Nanobody changes against a Halioglobus peptidase domain protein

The binder covers a surface of largely hydrophobic strands, with polar and charged residues around them and an N-terminal helix alongside. This surface belongs to a Peptidase S24/S26A/S26B/S26C domain-containing protein from Halioglobus.

Target sequence, possibly one domain of the protein: MTSRAHIAEVLREGEALKLTVNGECMMPTLGPGSCITAQKANKYLPGDVLVFTTSHDSMLVHRLLGTLPGERLLCKADREPRPDALLPITRVVGRVIEIEGQPLRTQATKRLTCCLAFAWHLTRLATAKLVPRKTV

Starting nanobody: QVQLQESGGGLVQPGGSLRLSCAASGSMPKIQSAGWYRQAPGKQRELVAAILGNNFWFYADSVKGRFTISRDNAKNTVYLQMNSLKPEDTAVYYCTAFNLNTKPEYWGQGTQVTVSS

Computed backbone of the complex, before any changes:
């Protein structure tokens, strides 16, 4: 085998990665069988839809609410009420830039909603040990 | 432990089809992903298709729309359906089973696919 790179490293280091996604947790933005393009970026903004790997060797696509110190990200599936455990940026494969070949245009109102949700969850992060207990 | 066995390779004309199979023997607990690599003479091994965890599929641009990866968990088998084959698809195809955050644990021995008129 001439390539020694682990497949997850190959996926994370690509300029853009095309994936087919199964799942309903990001409906209506993403449905089962959606073809997405993910692109690694130096910075991610509230409202971005991120593809990332978990500590349990699965892959998820969820929306970024905001960033905490130490390059830790708070994400949430659109259809779920609770955010994920904190995500280290090193597990991000990239942000979704296209769905079914069409550019993903996240509306400003959605980005504002994510910022408001992040602010609300910040009080929970400061006092509660339940919401951000484990790295995803 | 776990052994992977590919089958279904061979010689086929351009435009033809082949179905590769990869049967796993033994127990594969905590292995959630599977895929196919190929290596043509003088080229580096490239990832062709993968099932990533339970929810994501990857296809190399050169095969998208022509190749389909699938899994039959009851038979512990992964398939690669290859349609509309081209001479540039000629390679040894390797099955792999792996986890996303660690190096691949298991590889098959490879099966030759030759597309030539």
């Amino acid at each position: 085998m001439t390539s020694r790179a682990h497949i997850a490293e190959v996926l994370r280091e690509g300029e853009a990665l095309k994936l087919t996604v199964n799942g309903e947790c990001m409906m209506p933005t993403l449905g089962p069988g959606s073809c997405i393009t993910a692109q690694k970026a130096n910075k991610y903004l509230p409202g971005d839809v991120l593809v990332f790997t978990t500590s349990h060797d699965s892959m998820l696509v969820h929306r970024l609410l905001g960033t905490l110190p130490g390059e830790r990200l708070l994400c949430k599936a659109d259809r779920e009420p609770r955010p994920d455990a904190l995500l280290p940026i090193t597990r991000v494969v990239g942000r979704v830039i296209e769905i079914e070949g069409q550019p993903l245009r996240t509306q400003a109102t959605k980005r504002l909603t994510c910022c408001l949700a992040f602010a609300w969850h910040l009080t929970r992060l400061a006092t509660a040990k339940l919401v951000p207990r484990k790295t995803v | 432990q776990v052994q992977l066995q590919e089958s279904g390779g061979g010689l086929v004309q351009p435009g033809g089809s082949l179905r590769l199979s990869c049967a796993a023997s033994g127990s594969m607990p905590k292995i959630q992903s599977a895929g196919w690599y190929r290596q043509a003479p003088g080229k580096q091994r490239e990832l062709v298709a993968a099932i990533l965890g339970n929810n994501f599929w990857f296809y190399a641009d050169s095969v998208k729309g022509r190749f389909t990866i699938s899994r039959d968990n009851a038979k512990n088998t992964v398939y690669l359906q290859m349609n509309s084959l081209k001479p540039e698809d000629t390679a040894v195809y390797y099955c792999t089973a792996f986890n996303l955050n660690t190096k691949p644990e298991y590889w098959g021995q490879g099966t030759q696919v030759t597309v030539s008129s």

Every structure and outcome here reflects how a structure prediction model sees the interface, and none is a laboratory measurement. Each step changes the template, meaning the best binder so far. Residues are numbered sequentially along each chain, not by an antibody scheme, and are the binder's unless assigned to the target.

1. What does N101D do in CDR3? N101 hydrogen-bonds to target R12, T53, T54 and D57. The variant comes out about level in the prediction, so the template stays. D101 forms a salt bridge with target R91, which may offset the lost bonds.

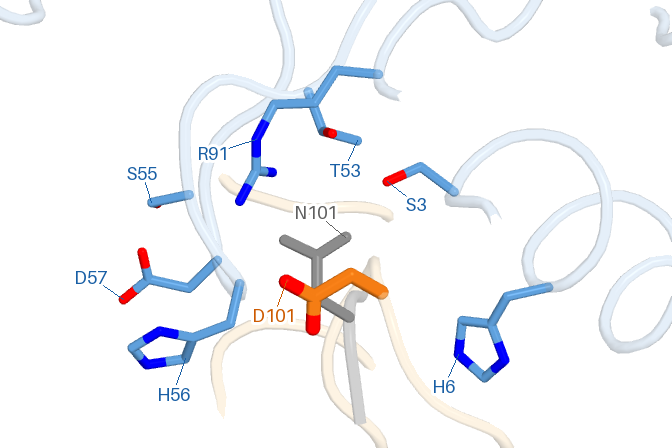
N101D near target T53, D57 and R91, with the old side chain gray, the new one orange and target residues blue. Each close-up shows one of several predicted models, with close polar atoms joined by dashes; only those that persist from model to model count as bonds in the text.

2. How does L100Y+P104H fare? In CDR3, L100 rests against target T53, S58 and M59, and P104 against target H6. The pair comes out far behind in the prediction, with no reliable placement. Tyrosine may crowd its site, or losing proline may loosen the loop.

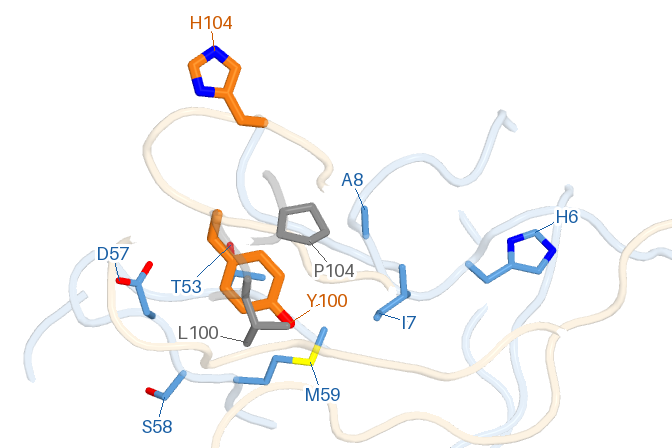
L100Y+P104H with target H6, T53, S58 and M59.

3. What follows from F56W+P104N? F56 in CDR2 nestles among target L19, V21, V51, M59, L60 and V61, while P104 meets target H6. The prediction puts this variant far behind and settles on no clear pose. Tryptophan could be too large for that hydrophobic patch, though proline is again lost too.

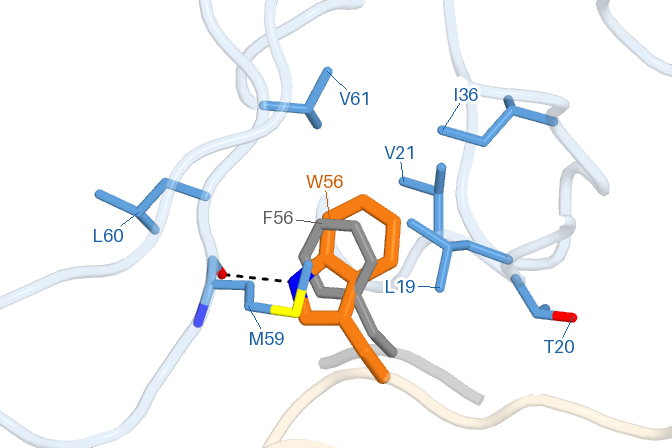
F56W with target L19, V21, M59 and V61.

4. Where does N55G+N101Y lead? N55 in CDR2 shares a backbone hydrogen bond with target N22, and N101 bonds to target R12, T53, T54 and D57. The design comes out behind in the prediction. Its placement is uncertain, so glycine's flexibility and tyrosine's bulk are only possible causes.

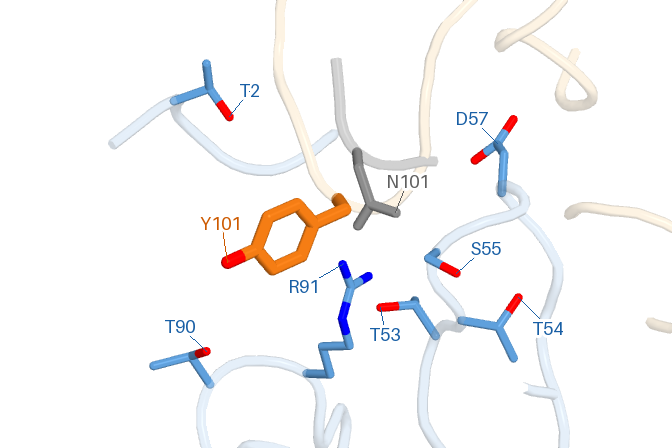
N101Y with target T53, T54, D57 and R91.

5. What about N55T+F98T? N55 bonds to the backbone of target N22, and F98 in CDR3 leans on target I7. This pair lands behind in the prediction, without a dependable pose. A branched threonine might disturb the CDR2 turn, or cover the target helix less well than phenylalanine.

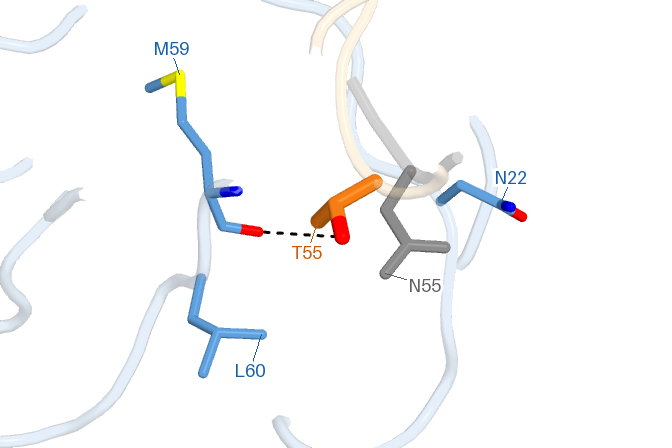
N55T with target N22, M59 and L60.

6. What happens with F98V alone, replacing the ring that touches target I7? In the prediction it comes out behind. Valine still reaches target I7, and binder Y37 and E105 gain contacts around the start of the helix. These gains apparently do not make up for the ring, which may also support CDR3.

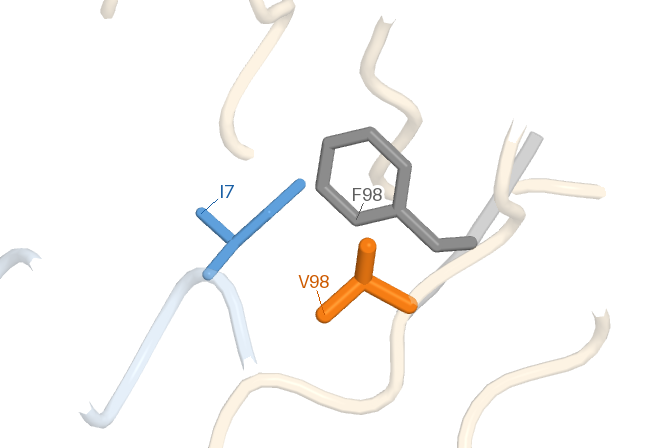
F98V with target I7.

7. Does N54K+E105D matter? Neither N54 in CDR2 nor E105 in CDR3 has a lasting target contact. The pair comes out ahead in the prediction and becomes the template. D105 hydrogen-bonds to target H6, while K54 finds no regular partner. The shorter acid may suit the histidine, but neither change is tested alone.

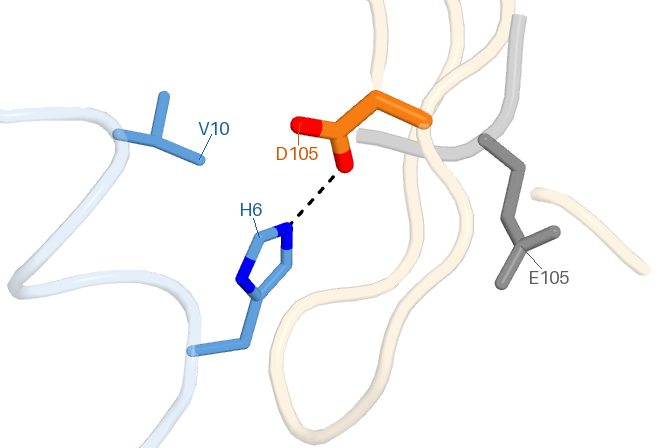
E105D with target H6 and V10, the old binder overlaid on the new pose.

8. What comes of I31L in CDR1, where isoleucine makes no consistent contact with the target? The prediction places it ahead, and it joins N54K+E105D in the template. L31 makes no such contact either, but neighbouring Q32 now touches target D57, and N101 loses its backbone bond to that residue. The benefit may be indirect, through loop shape.

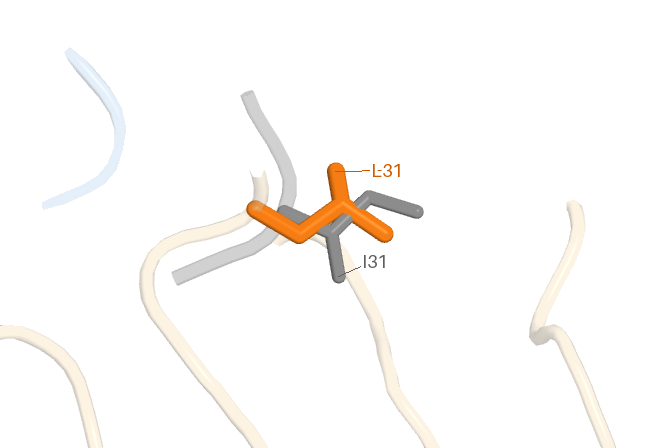
I31L, with no target residue near enough to draw.

9. How does the template respond to F98K+L100I? F98 now only grazes target H6, I7 and D57. L100 bonds to those residues through its backbone and lies against target I7, T53, S58 and M59. The variant falls far behind in the prediction and cannot be placed with confidence. A charge near the target's I7, or branching close to the backbone at binder position 100, could unsettle CDR3.

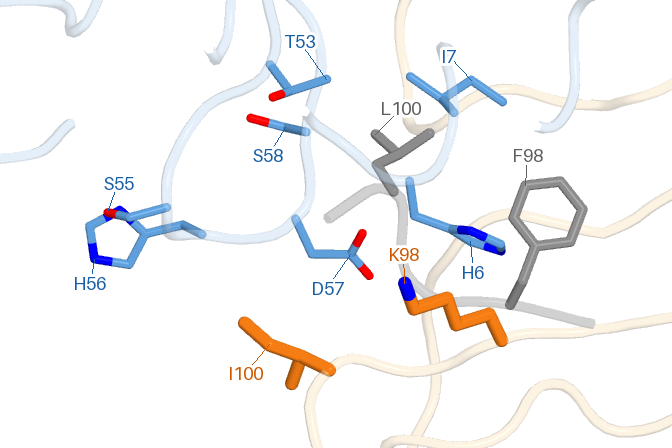
F98K+L100I with target H6, I7, T53 and D57, the variant overlaid on the earlier design's pose.

10. What is the effect of N101S? N101 now hydrogen-bonds to target T53 and the backbones of target H6 and T54. Serine comes out behind in the prediction. It bonds to the backbones of target T54 and D57 and touches target S55, while L100 trades packing on target T53 for D57. Since aspartate is level in step 1, side-chain reach may matter more here than charge.

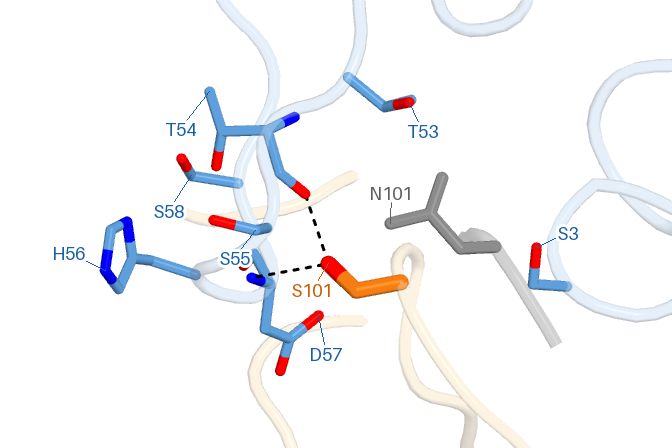
N101S with target T53, T54, S55 and D57.

11. How does K30S+W57L compare? K30 in CDR1 has no stable target partner, while W57 in CDR2 pairs backbones with target T20 and covers target T20 and N22. The prediction leaves this design behind. S30 brushes target D57, and N55 gains a bond to the backbone of target M59. L57 keeps the backbone pairing but stops packing against target T20, a possible cost.

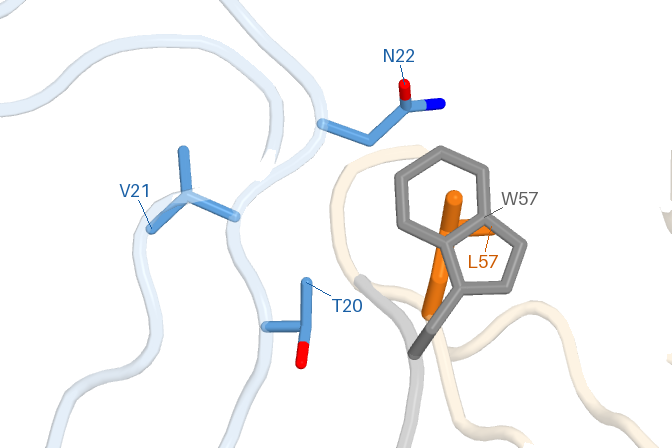
W57L with target T20, V21 and N22.

12. And Q32S+W57L? Q32 in CDR1 lies against target D57, and W57 spans target T20 and N22. Together they come out far behind in the prediction. S32 adds a bond to the backbone of target D57, but L57 loses packing on target T20, and framework D61 loses its salt bridge with target K18. These losses may add up.

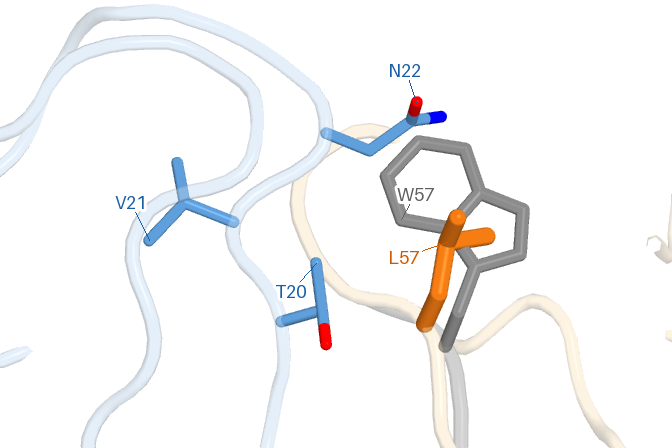
W57L beside target T20, V21 and N22.

13. What does Q32S do by itself, shortening the side chain that meets target D57? It ends up behind in the prediction. Serine still touches that residue and adds a hydrogen bond, yet the bridge from D61 to target K18 disappears again. Glutamine may help seat the binder so that this bridge can form.

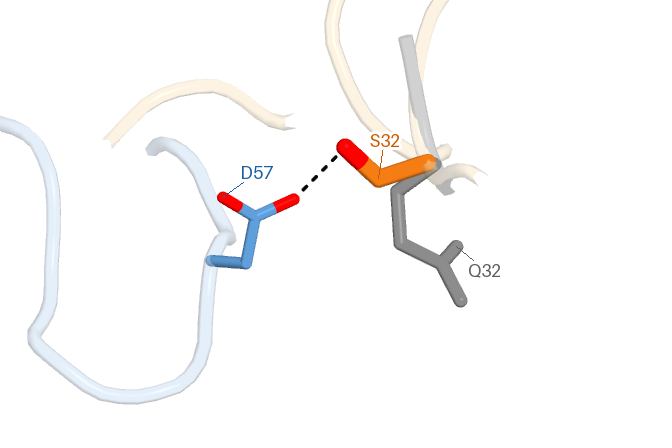
Q32S with target D57.

14. Where does W57L+F98Y stand? W57 covers target T20 and N22, while F98 skims target H6, I7 and D57. The prediction has the pair far behind. L57 keeps only its backbone bond, Y98 has no persistent contact, and F56 loses touch with target V51 and L60. The disturbance seems to spread into the hydrophobic patch.

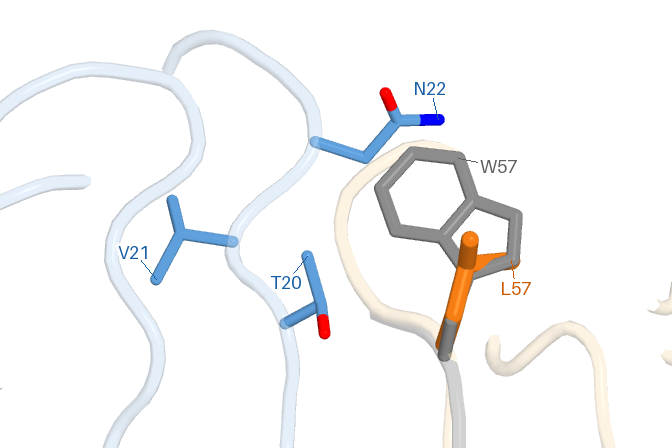
W57L near target T20, V21 and N22.

15. What does W57L do alone, removing the ring over target T20 and N22? It comes out behind in the prediction. The backbone bond to target T20 survives, but the packing goes and the binder shifts, with L47 and N55 gaining contacts. The broad ring probably steadies CDR2 against this strand better than leucine can.

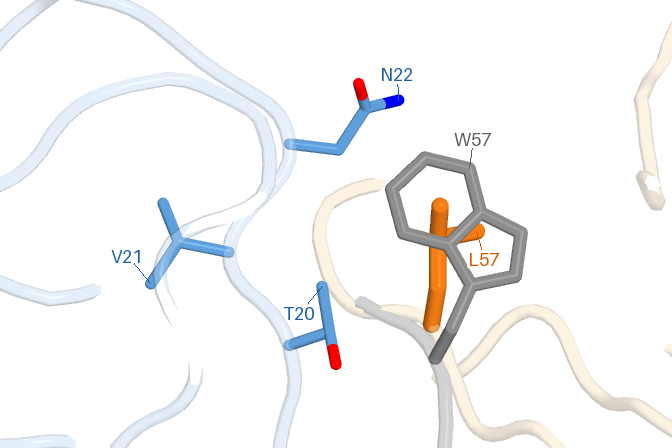
W57L alongside target T20, V21 and N22.

16. What results from W57L+N101S? W57 lies over target T20 and N22, and N101 bonds to target H6, T53 and T54. This combination finishes behind in the prediction. The binder shifts, L57 again lacks packing on target T20, and S101 bonds to target D57. New CDR2 bonds to the backbone of target M59 seem not to repay the losses, which include the bridge to target K18.

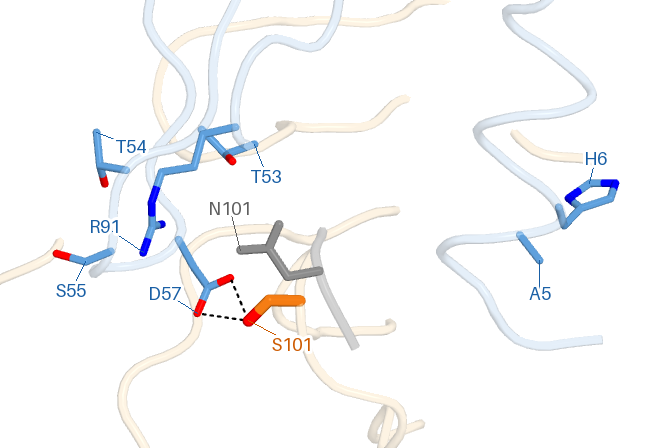
N101S with target H6, T53, T54 and D57.

The best design overall is the template from step 8, carrying I31L+N54K+E105D. It comes out far ahead of the start in the prediction, with moderate confidence in its interface.

Final sequence: QVQLQESGGGLVQPGGSLRLSCAASGSMPKLQSAGWYRQAPGKQRELVAAILGKNFWFYADSVKGRFTISRDNAKNTVYLQMNSLKPEDTAVYYCTAFNLNTKPDYWGQGTQVTVSS

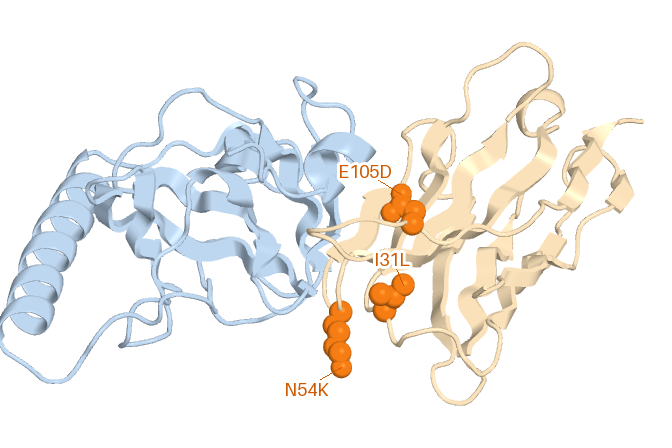
The whole final complex, with the target pale blue, the binder pale orange and the side chains of I31L+N54K+E105D as orange spheres.

Against this target, the predictions favor an aromatic CDR2: F56 in the hydrophobic patch, W57 over target T20 and N22, and the untested F58 against target L11, L17 and L19. In CDR3 they favor keeping F98 and L100, with a polar side chain the size of asparagine at 101. Q32 beside target D57 and the bridge from D61 to target K18 appear worth preserving. The gains come from L31, apparently indirectly, and from K54 together with D105, which reaches target H6.

The predictions disfavor smaller side chains in Q32S, W57L, F98V and N101S, even when new contacts appear. Greater bulk at binder positions 56, 100 or 101 and replacement of N55 or P104 also look risky, though that evidence comes only from paired changes.